Client: Which surface does this minibinder cover? The target is a DUF4160 domain-containing protein from Cytophagaceae, or possibly one domain of it.

Target sequence: MPTIFRKQGWRVFFYSNEGNEQMHIHAIKGETEVKYWISQKLNMISYANSFNLKPMQQREIEELLIEQLPRIIKTWNNYFNFYQ

Starting binder: QNEEELLEELKAHREAKGDLVVAIALAEELIKKAKKKGDKEILAKLKKKLKEVKKMFKEIEKKEKISKKRYEEIEKFINKQMDEMFDLEDELQ

Here is the predicted structure of the unmutated complex.
């Protein structure tokens, strides 16, 4: 599970076995879990699903994902393009 | 020994190399940030980490597979380097 970044109690990562799927990330903070789809073409994020996510937490994680979007895209591509 | 064990060792090798590629890329990104901020102490620490993760990558690249025990040691090393790099990133203002 490569970790992309860690900020404000969030850990953002992806699973090593999901490289065949559309680009996406998982984020965890305590008991909260959330998944976002990543569009490299549109340079955008899209909510997928969550567990125990409050509205304030959703705003927080979305701001972090937007800020870190270049690293997210680069890390995914570095990991999966190197071995696919 | 058996086919299942061989497949796991090949998978472990591939995953360890991928994790090291990610660690190398993070170190390089943070080195650029440290240079821009002029933080020579953090820069020196990040350069040492880059050397260590590159050395590990070169060692693994020479192999076709790694044992489960070795994989666990490598992942522990990588996780430590990643955590420390995230700590250093937090220190950069």
């Amino acid at each position: 599970m490569p970790t992309i970044f860690r900020k404000q109690g969030w850990r953002v990562f992806f699973y090593s076995n999901e490289g065949n799927e559309q680009m996406h990330i998982h984020a965890i903070k305590g008991e909260t879990e959330v998944k976002y789809w990543i569009s490299q073409k549109l340079n955008m994020i899209s909510y997928a699903n969550s567990f125990n996510l409050k509205p304030m937490q959703q705003r927080e994680i979305e701001e972090l994902l937007i800020e870190q979007l270049p690293r997210i895209i680069k890390t995914w591509n570095n990991y999966f393009n190197f071995y696919q | 020994q058996n086919e299942e064990e061989l497949l796991e060792e090949l998978k472990a090798h591939r995953e360890a190399k991928g994790d090291l590629v990610v660690a190398i890329a993070l170190a390089e990104e943070l080195i650029k940030k440290a240079k821009k901020k002029g933080d020579k102490e953090i820069l020196a620490k990040l350069k040492k980490k880059l050397k260590e993760v590159k050395k590990m990558f070169k060692e693994i690249e020479k192999k076709e597979k790694i044992s489960k025990k070795r994989y666990e040691e490598i992942e522990k090393f990588i996780n430590k380097q990643m955590d420390e790099m995230f700590d250093l990133e937090d220190e950069l203002q």

Consultant: It covers a helical face running from Arg71 to Tyr83, and a neighboring stretch of loop and strand near the target's N-terminus. Binder helix 1 lies along the first, and helix 3 meets the second. All structures and binding outcomes here come from computation, not measurement.

Client: The first round is K33W. In helix 1, Lys33 sits near the like charge of the target's Arg71.

Consultant: The modelled interaction gets weaker. Trp33 finds no steady partner, and the contacts don't explain why removing an apparent repulsion costs anything. The starting design remains the parent sequence.

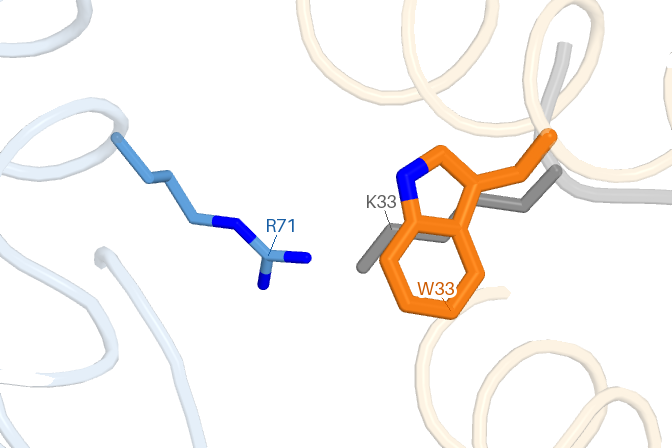
K33W beside the target's Arg71, with the old side chain gray, the new one orange and target residues blue. In every panel, a dashed line is a polar contact in that particular model; only those that persist from model to model count as bonds in the text.

Client: What about E29D/D87K? Glu29 in helix 1 forms a salt bridge with the target's Arg71, and Asp87 in helix 3 forms one with its Arg6.

Consultant: That is predicted to be severely damaging, and the binder can no longer be placed with confidence. Shortening one acid and reversing the other's charge could disrupt both bridges, though their effects can't be separated.

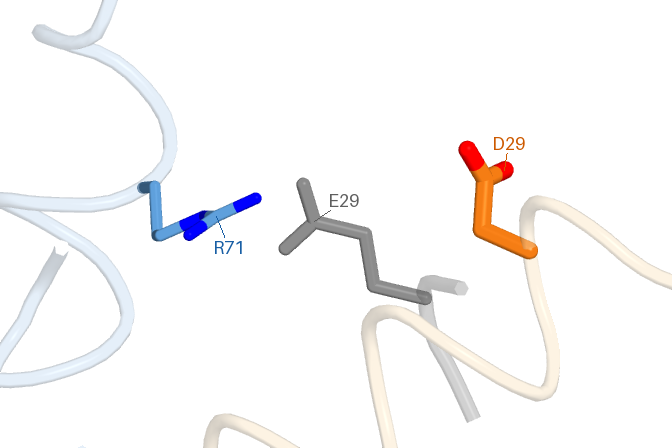
E29D near the target's Arg71, with the variant laid onto the earlier pose.

Client: And D19H? Asp19, in helix 1, only grazes the target's Pro2 and Tyr79.

Consultant: It is predicted to be advantageous and becomes the parent sequence. His19 rests against Pro2, where a ring probably suits the nonpolar surface better than a carboxylate does. The gain comes despite Arg14 losing the target's Tyr83 and Phe57 losing its Phe82.

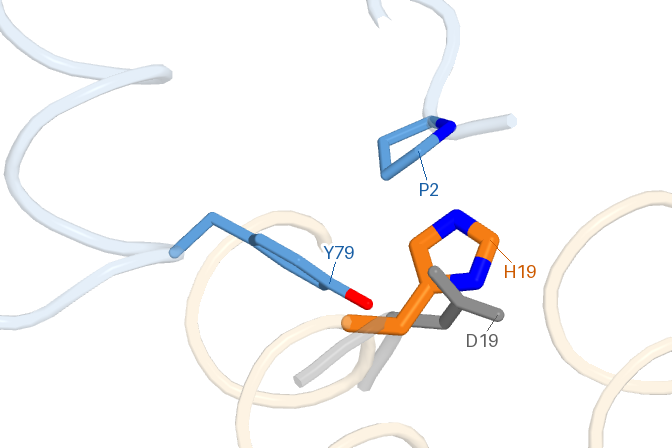
D19H with the target's Pro2 and Tyr79.

Client: Next is V21I/E29I, both in helix 1. Val21 lies against the target's Asn78, and Glu29 pairs with its Arg71.

Consultant: This variant is far less likely to bind, by the model. Ile21 shifts to the target's Phe82, while Ile29 only brushes Arg71 and Lys74. Binder Arg14 gains a hydrogen bond to the Tyr83 backbone and Lys17 meets Phe82, but these don't compensate. The lost salt bridge is a plausible cause, although neither replacement is tested alone.

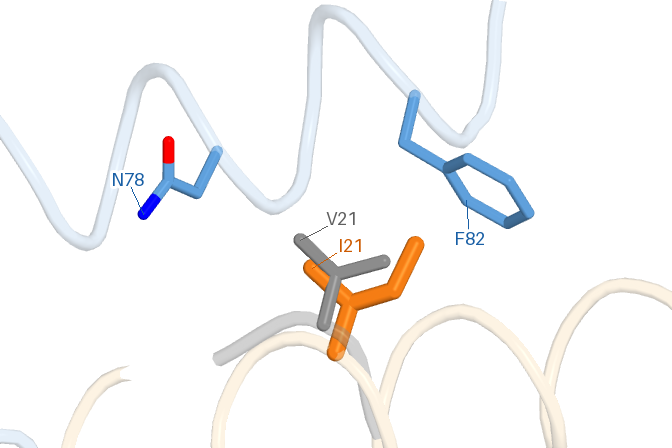
V21I with the target's Asn78 and Phe82.

Client: How does G18I/M82N fare? Gly18 in helix 1 has slight contact with the target's Tyr79, as does Met82 in helix 3 with its Thr3.

Consultant: It is computed to be strongly unfavorable. Ile18 reaches the target's Tyr79, Phe82 and Tyr83, while binder Asn82 holds no steady contact. Other contacts rearrange: His19 moves from the target's Pro2 to Tyr79, Val22 leaves Thr75, and binder Asp83 loses a salt bridge to Arg6. Isoleucine may push the helix out of position, or losing methionine may unsettle helix 3.

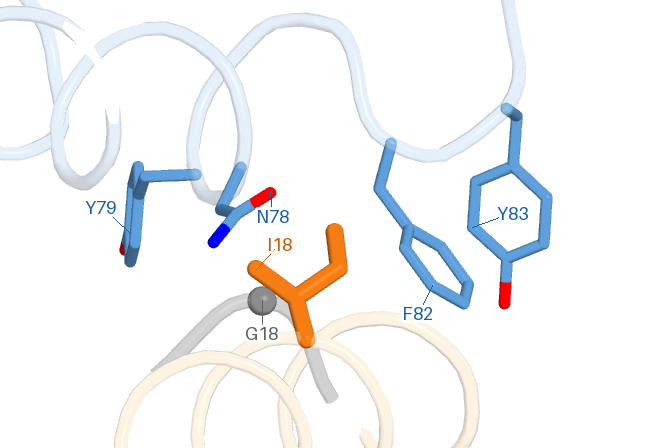
G18I among the target's Asn78, Tyr79, Phe82 and Tyr83.

Client: What does H19I do, given that His19 rests on the target's Pro2?

Consultant: It is predicted to be deleterious, so histidine stays. Ile19 contacts the target's Tyr79 in place of Pro2. Hydrophobicity alone seems insufficient here, and histidine's flat ring may fit the proline better than either aspartate or isoleucine.

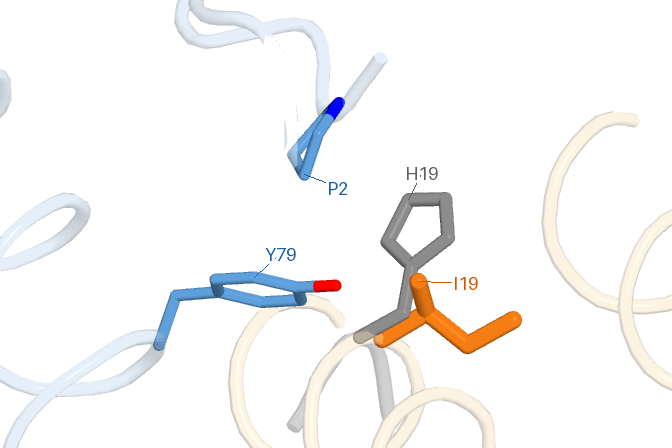
H19I with the target's Pro2 and Tyr79.

Client: Then F86K. Phe86, in helix 3, lies across the target's Thr3, Ile4, Phe5 and Arg6.

Consultant: The modelled interaction gets much weaker, with no reliable placement for the binder. A flexible, charged side chain probably can't supply the broad nonpolar face that the ring presents to this stretch.

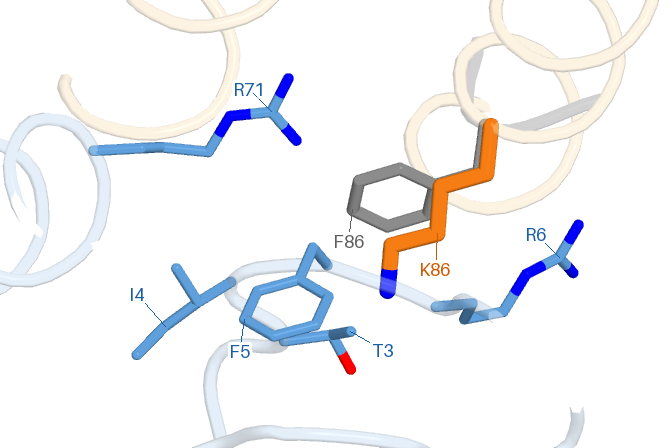
F86K, laid onto the earlier pose, with the target's Thr3, Ile4, Phe5, Arg6 and Arg71.

Client: And A25E? Ala25, in helix 1, lightly touches the target's Lys74 and Asn78.

Consultant: By the model, it is much less likely to bind. Glu25 presses against Asn78 and hydrogen-bonds to it, but Val21 loses that same residue. New contacts from Arg14, Glu15 and Lys17 to the target's Tyr83 or Phe82 don't rescue it. Glutamate may crowd the site, or cost more to remove from water than its hydrogen bond repays.

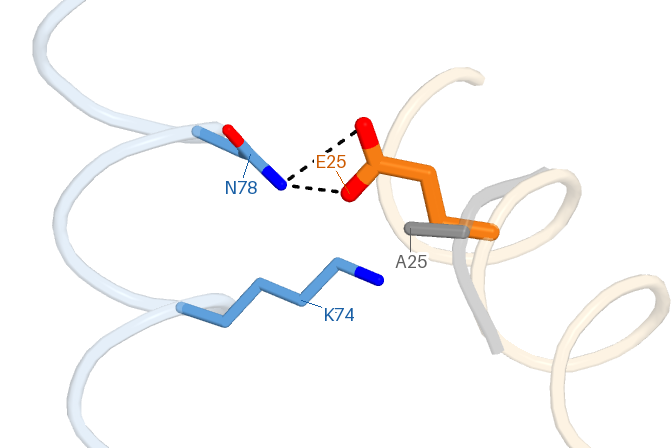
A25E with the target's Lys74 and Asn78.

Client: What happens with V22L? Val22, in helix 1, sits against the target's Thr75 and Tyr79.

Consultant: This round is predicted to be highly damaging. Leu22 keeps those partners and adds the target's Pro2 and Asn78, while Val21 again loses Asn78. Valine probably fills the available space already, so a longer side chain may disturb the fit even as it touches more.

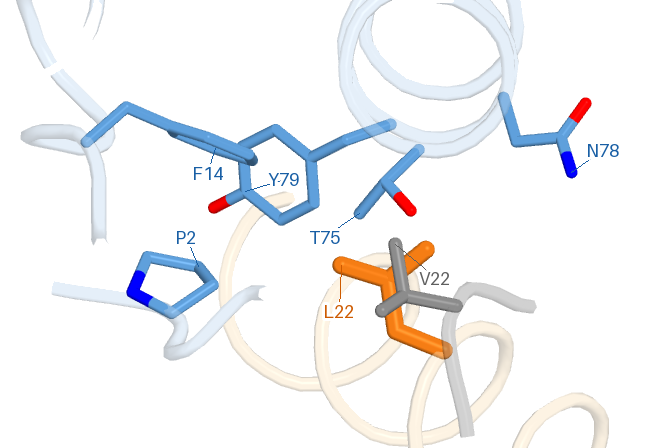
V22L with the target's Pro2, Phe14, Thr75, Asn78 and Tyr79.

Client: Consider L26I/F86V. Leu26 in helix 1 skims the target's Arg71, and Phe86 covers the stretch from Thr3 to Arg6.

Consultant: The pair is computed to be very unfavorable, and the binder's position becomes uncertain. Valine is nonpolar but much smaller than phenylalanine. Taken with F86K, this suggests the site needs a broad ring, though L26I may contribute.

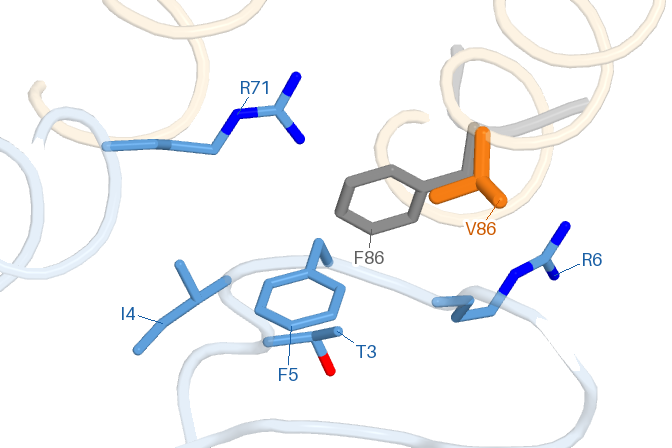
F86V, laid onto the earlier pose, with the target's Thr3, Ile4, Phe5, Arg6 and Arg71.

Client: What about E15L/V21N in helix 1? Glu15 is in marginal contact with the target's Ser16 and Tyr79, and Val21 leans on its Asn78.

Consultant: The modelled interaction gets weaker. Leu15 and His19 both settle on the target's Tyr79. Asn21 stays against Asn78 and hydrogen-bonds to its backbone and to the target's Asn81, but binder Asp83 loses its salt bridge with Arg6. That loss may outweigh the additions, and neither replacement can be singled out.

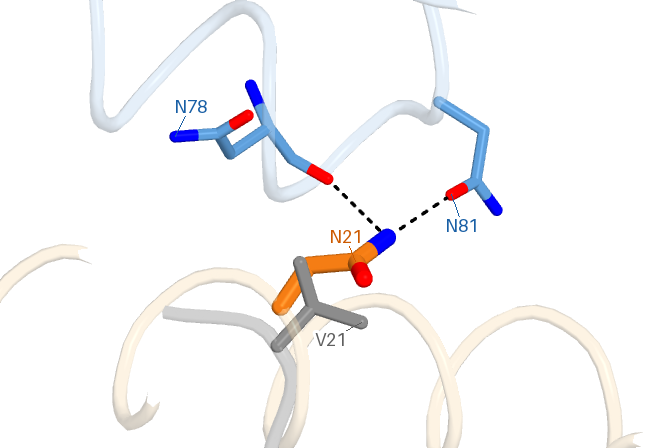
V21N with the target's Asn78 and Asn81.

Client: Now G18A. In the parent sequence, Gly18 still just grazes the target's Tyr79.

Consultant: It is predicted to be beneficial and is carried forward. Ala18 nestles against the target's Tyr79, Phe82 and Tyr83. Binder Arg14 regains Tyr83, and Lys17 and Phe57 regain Phe82. A methyl group probably fills a small gap, and alanine also favors a helix more than glycine does. Isoleucine reached the same rings but may have been too bulky, although it came paired with M82N.

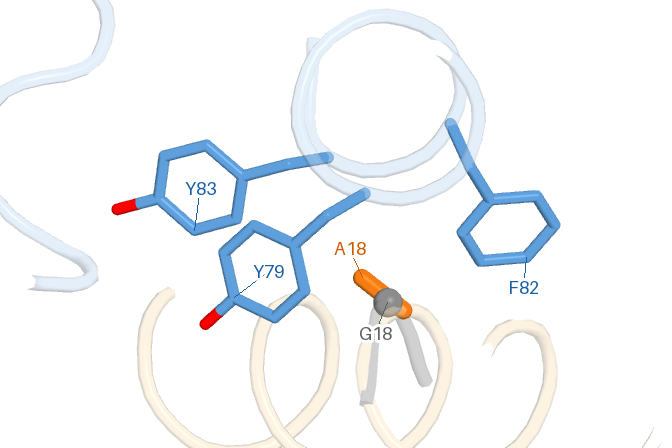
G18A with the target's Tyr79, Phe82 and Tyr83.

Client: And L7K? Leu7, early in helix 1, has no lasting contact with the target.

Consultant: It is predicted to be neutral, and the parent sequence keeps leucine. Binder Lys7 makes no steady contact either, as fits a position away from the interface.

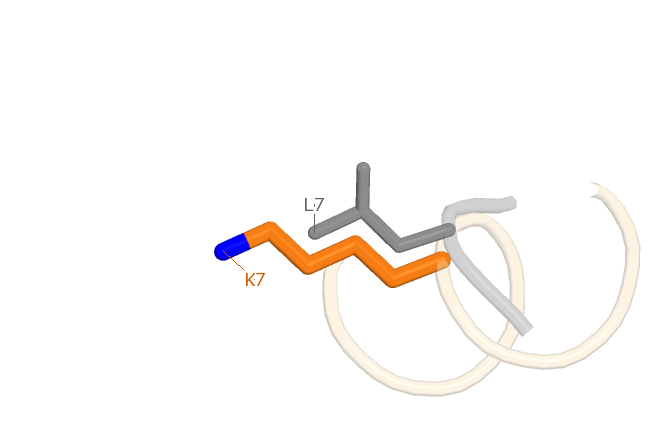
L7K, with no target residue close enough to be drawn.

Client: How about K17L/Q93D? Lys17 in helix 1 lies on the target's Phe82, while Gln93, in the loop at the binder's end, has no steady partner.

Consultant: This variant is more likely to bind, by the model, so both replacements join the parent sequence. Leu17 keeps the Phe82 contact with a fully nonpolar side chain. Asp93 and Glu89 both form salt bridges with the target's Lys7, and Lys33 is no longer close to Arg71. Better packing, charge pairing or both could account for the gain.

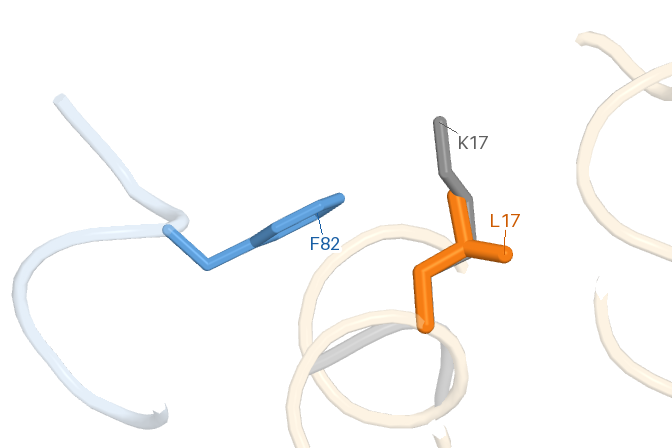
K17L against the target's Phe82.

Client: What does D83T do? Binder Asp83, in helix 3, holds the target's Arg6 through a salt bridge and a backbone hydrogen bond.

Consultant: It is predicted to be strongly deleterious, leaving no dependable arrangement of the complex. Threonine is uncharged and can't keep the salt bridge, which suggests this pairing matters even with other acids around Arg6.

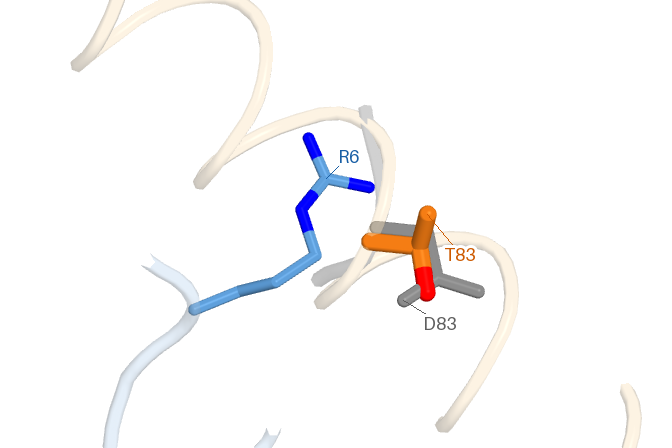
D83T beside the target's Arg6.

Client: And V21Y? Val21 now touches the target's Asn78 and Phe82.

Consultant: It is predicted to be tolerated, with no real change, so valine stays. Tyr21 keeps both partners, while Val22 gains Asn78 and Glu15 loses the target's Tyr83. There seems to be room for a ring, so bulk alone is unlikely to explain the earlier paired replacements involving this position.

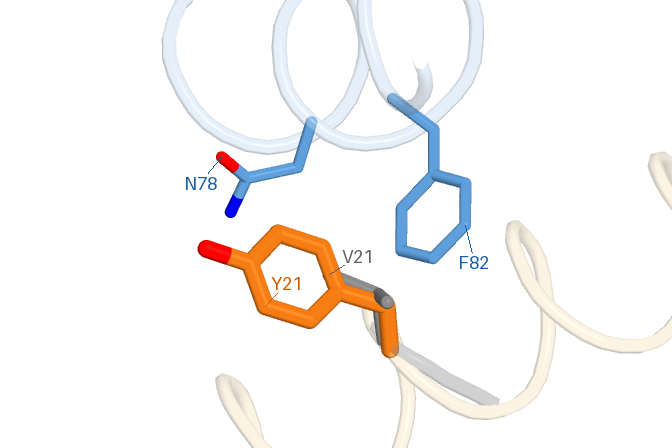
V21Y with the target's Asn78 and Phe82.

Client: Which design is best overall?

Consultant: The one carrying K17L/G18A/D19H/Q93D. Its modelled interaction is much stronger than the starting design's, and its interface is predicted with confidence.

Final binder: QNEEELLEELKAHREALAHLVVAIALAEELIKKAKKKGDKEILAKLKKKLKEVKKMFKEIEKKEKISKKRYEEIEKFINKQMDEMFDLEDELD

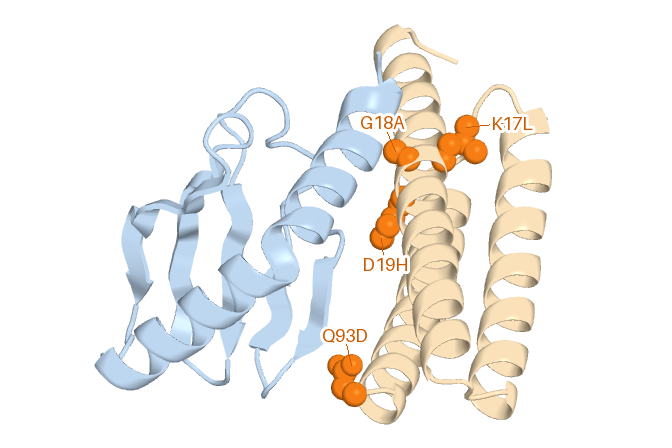
The whole final complex, with the target pale blue, the binder pale orange and side chains that differ from the start as orange spheres.

Client: What does this target want from a binder?

Consultant: On the target's helical face, the predictions favor a close, mostly nonpolar fit: alanine at binder position 18 against the aromatic rings, valine at 22 against Thr75 and Tyr79, and alanine at 25. Histidine at 19 is favored for reaching Pro2. Leucine at 17 suits Phe82, though its benefit isn't isolated, and position 21 accepts valine or tyrosine.

Along the target's strand, they favor the broad ring of Phe86 and acidic side chains around it, with Asp83 pairing with Arg6. Evidence for the other acids is less direct: Asp87 and Asp90 also meet Arg6, Glu89 and Asp93 meet Lys7, and Glu29 and Glu89 meet Arg71.

The predictions argue against removing that ring or those salt bridges, and against lengthening the side chains at 22 and 25. Extra contacts are a poor guide when they displace existing ones.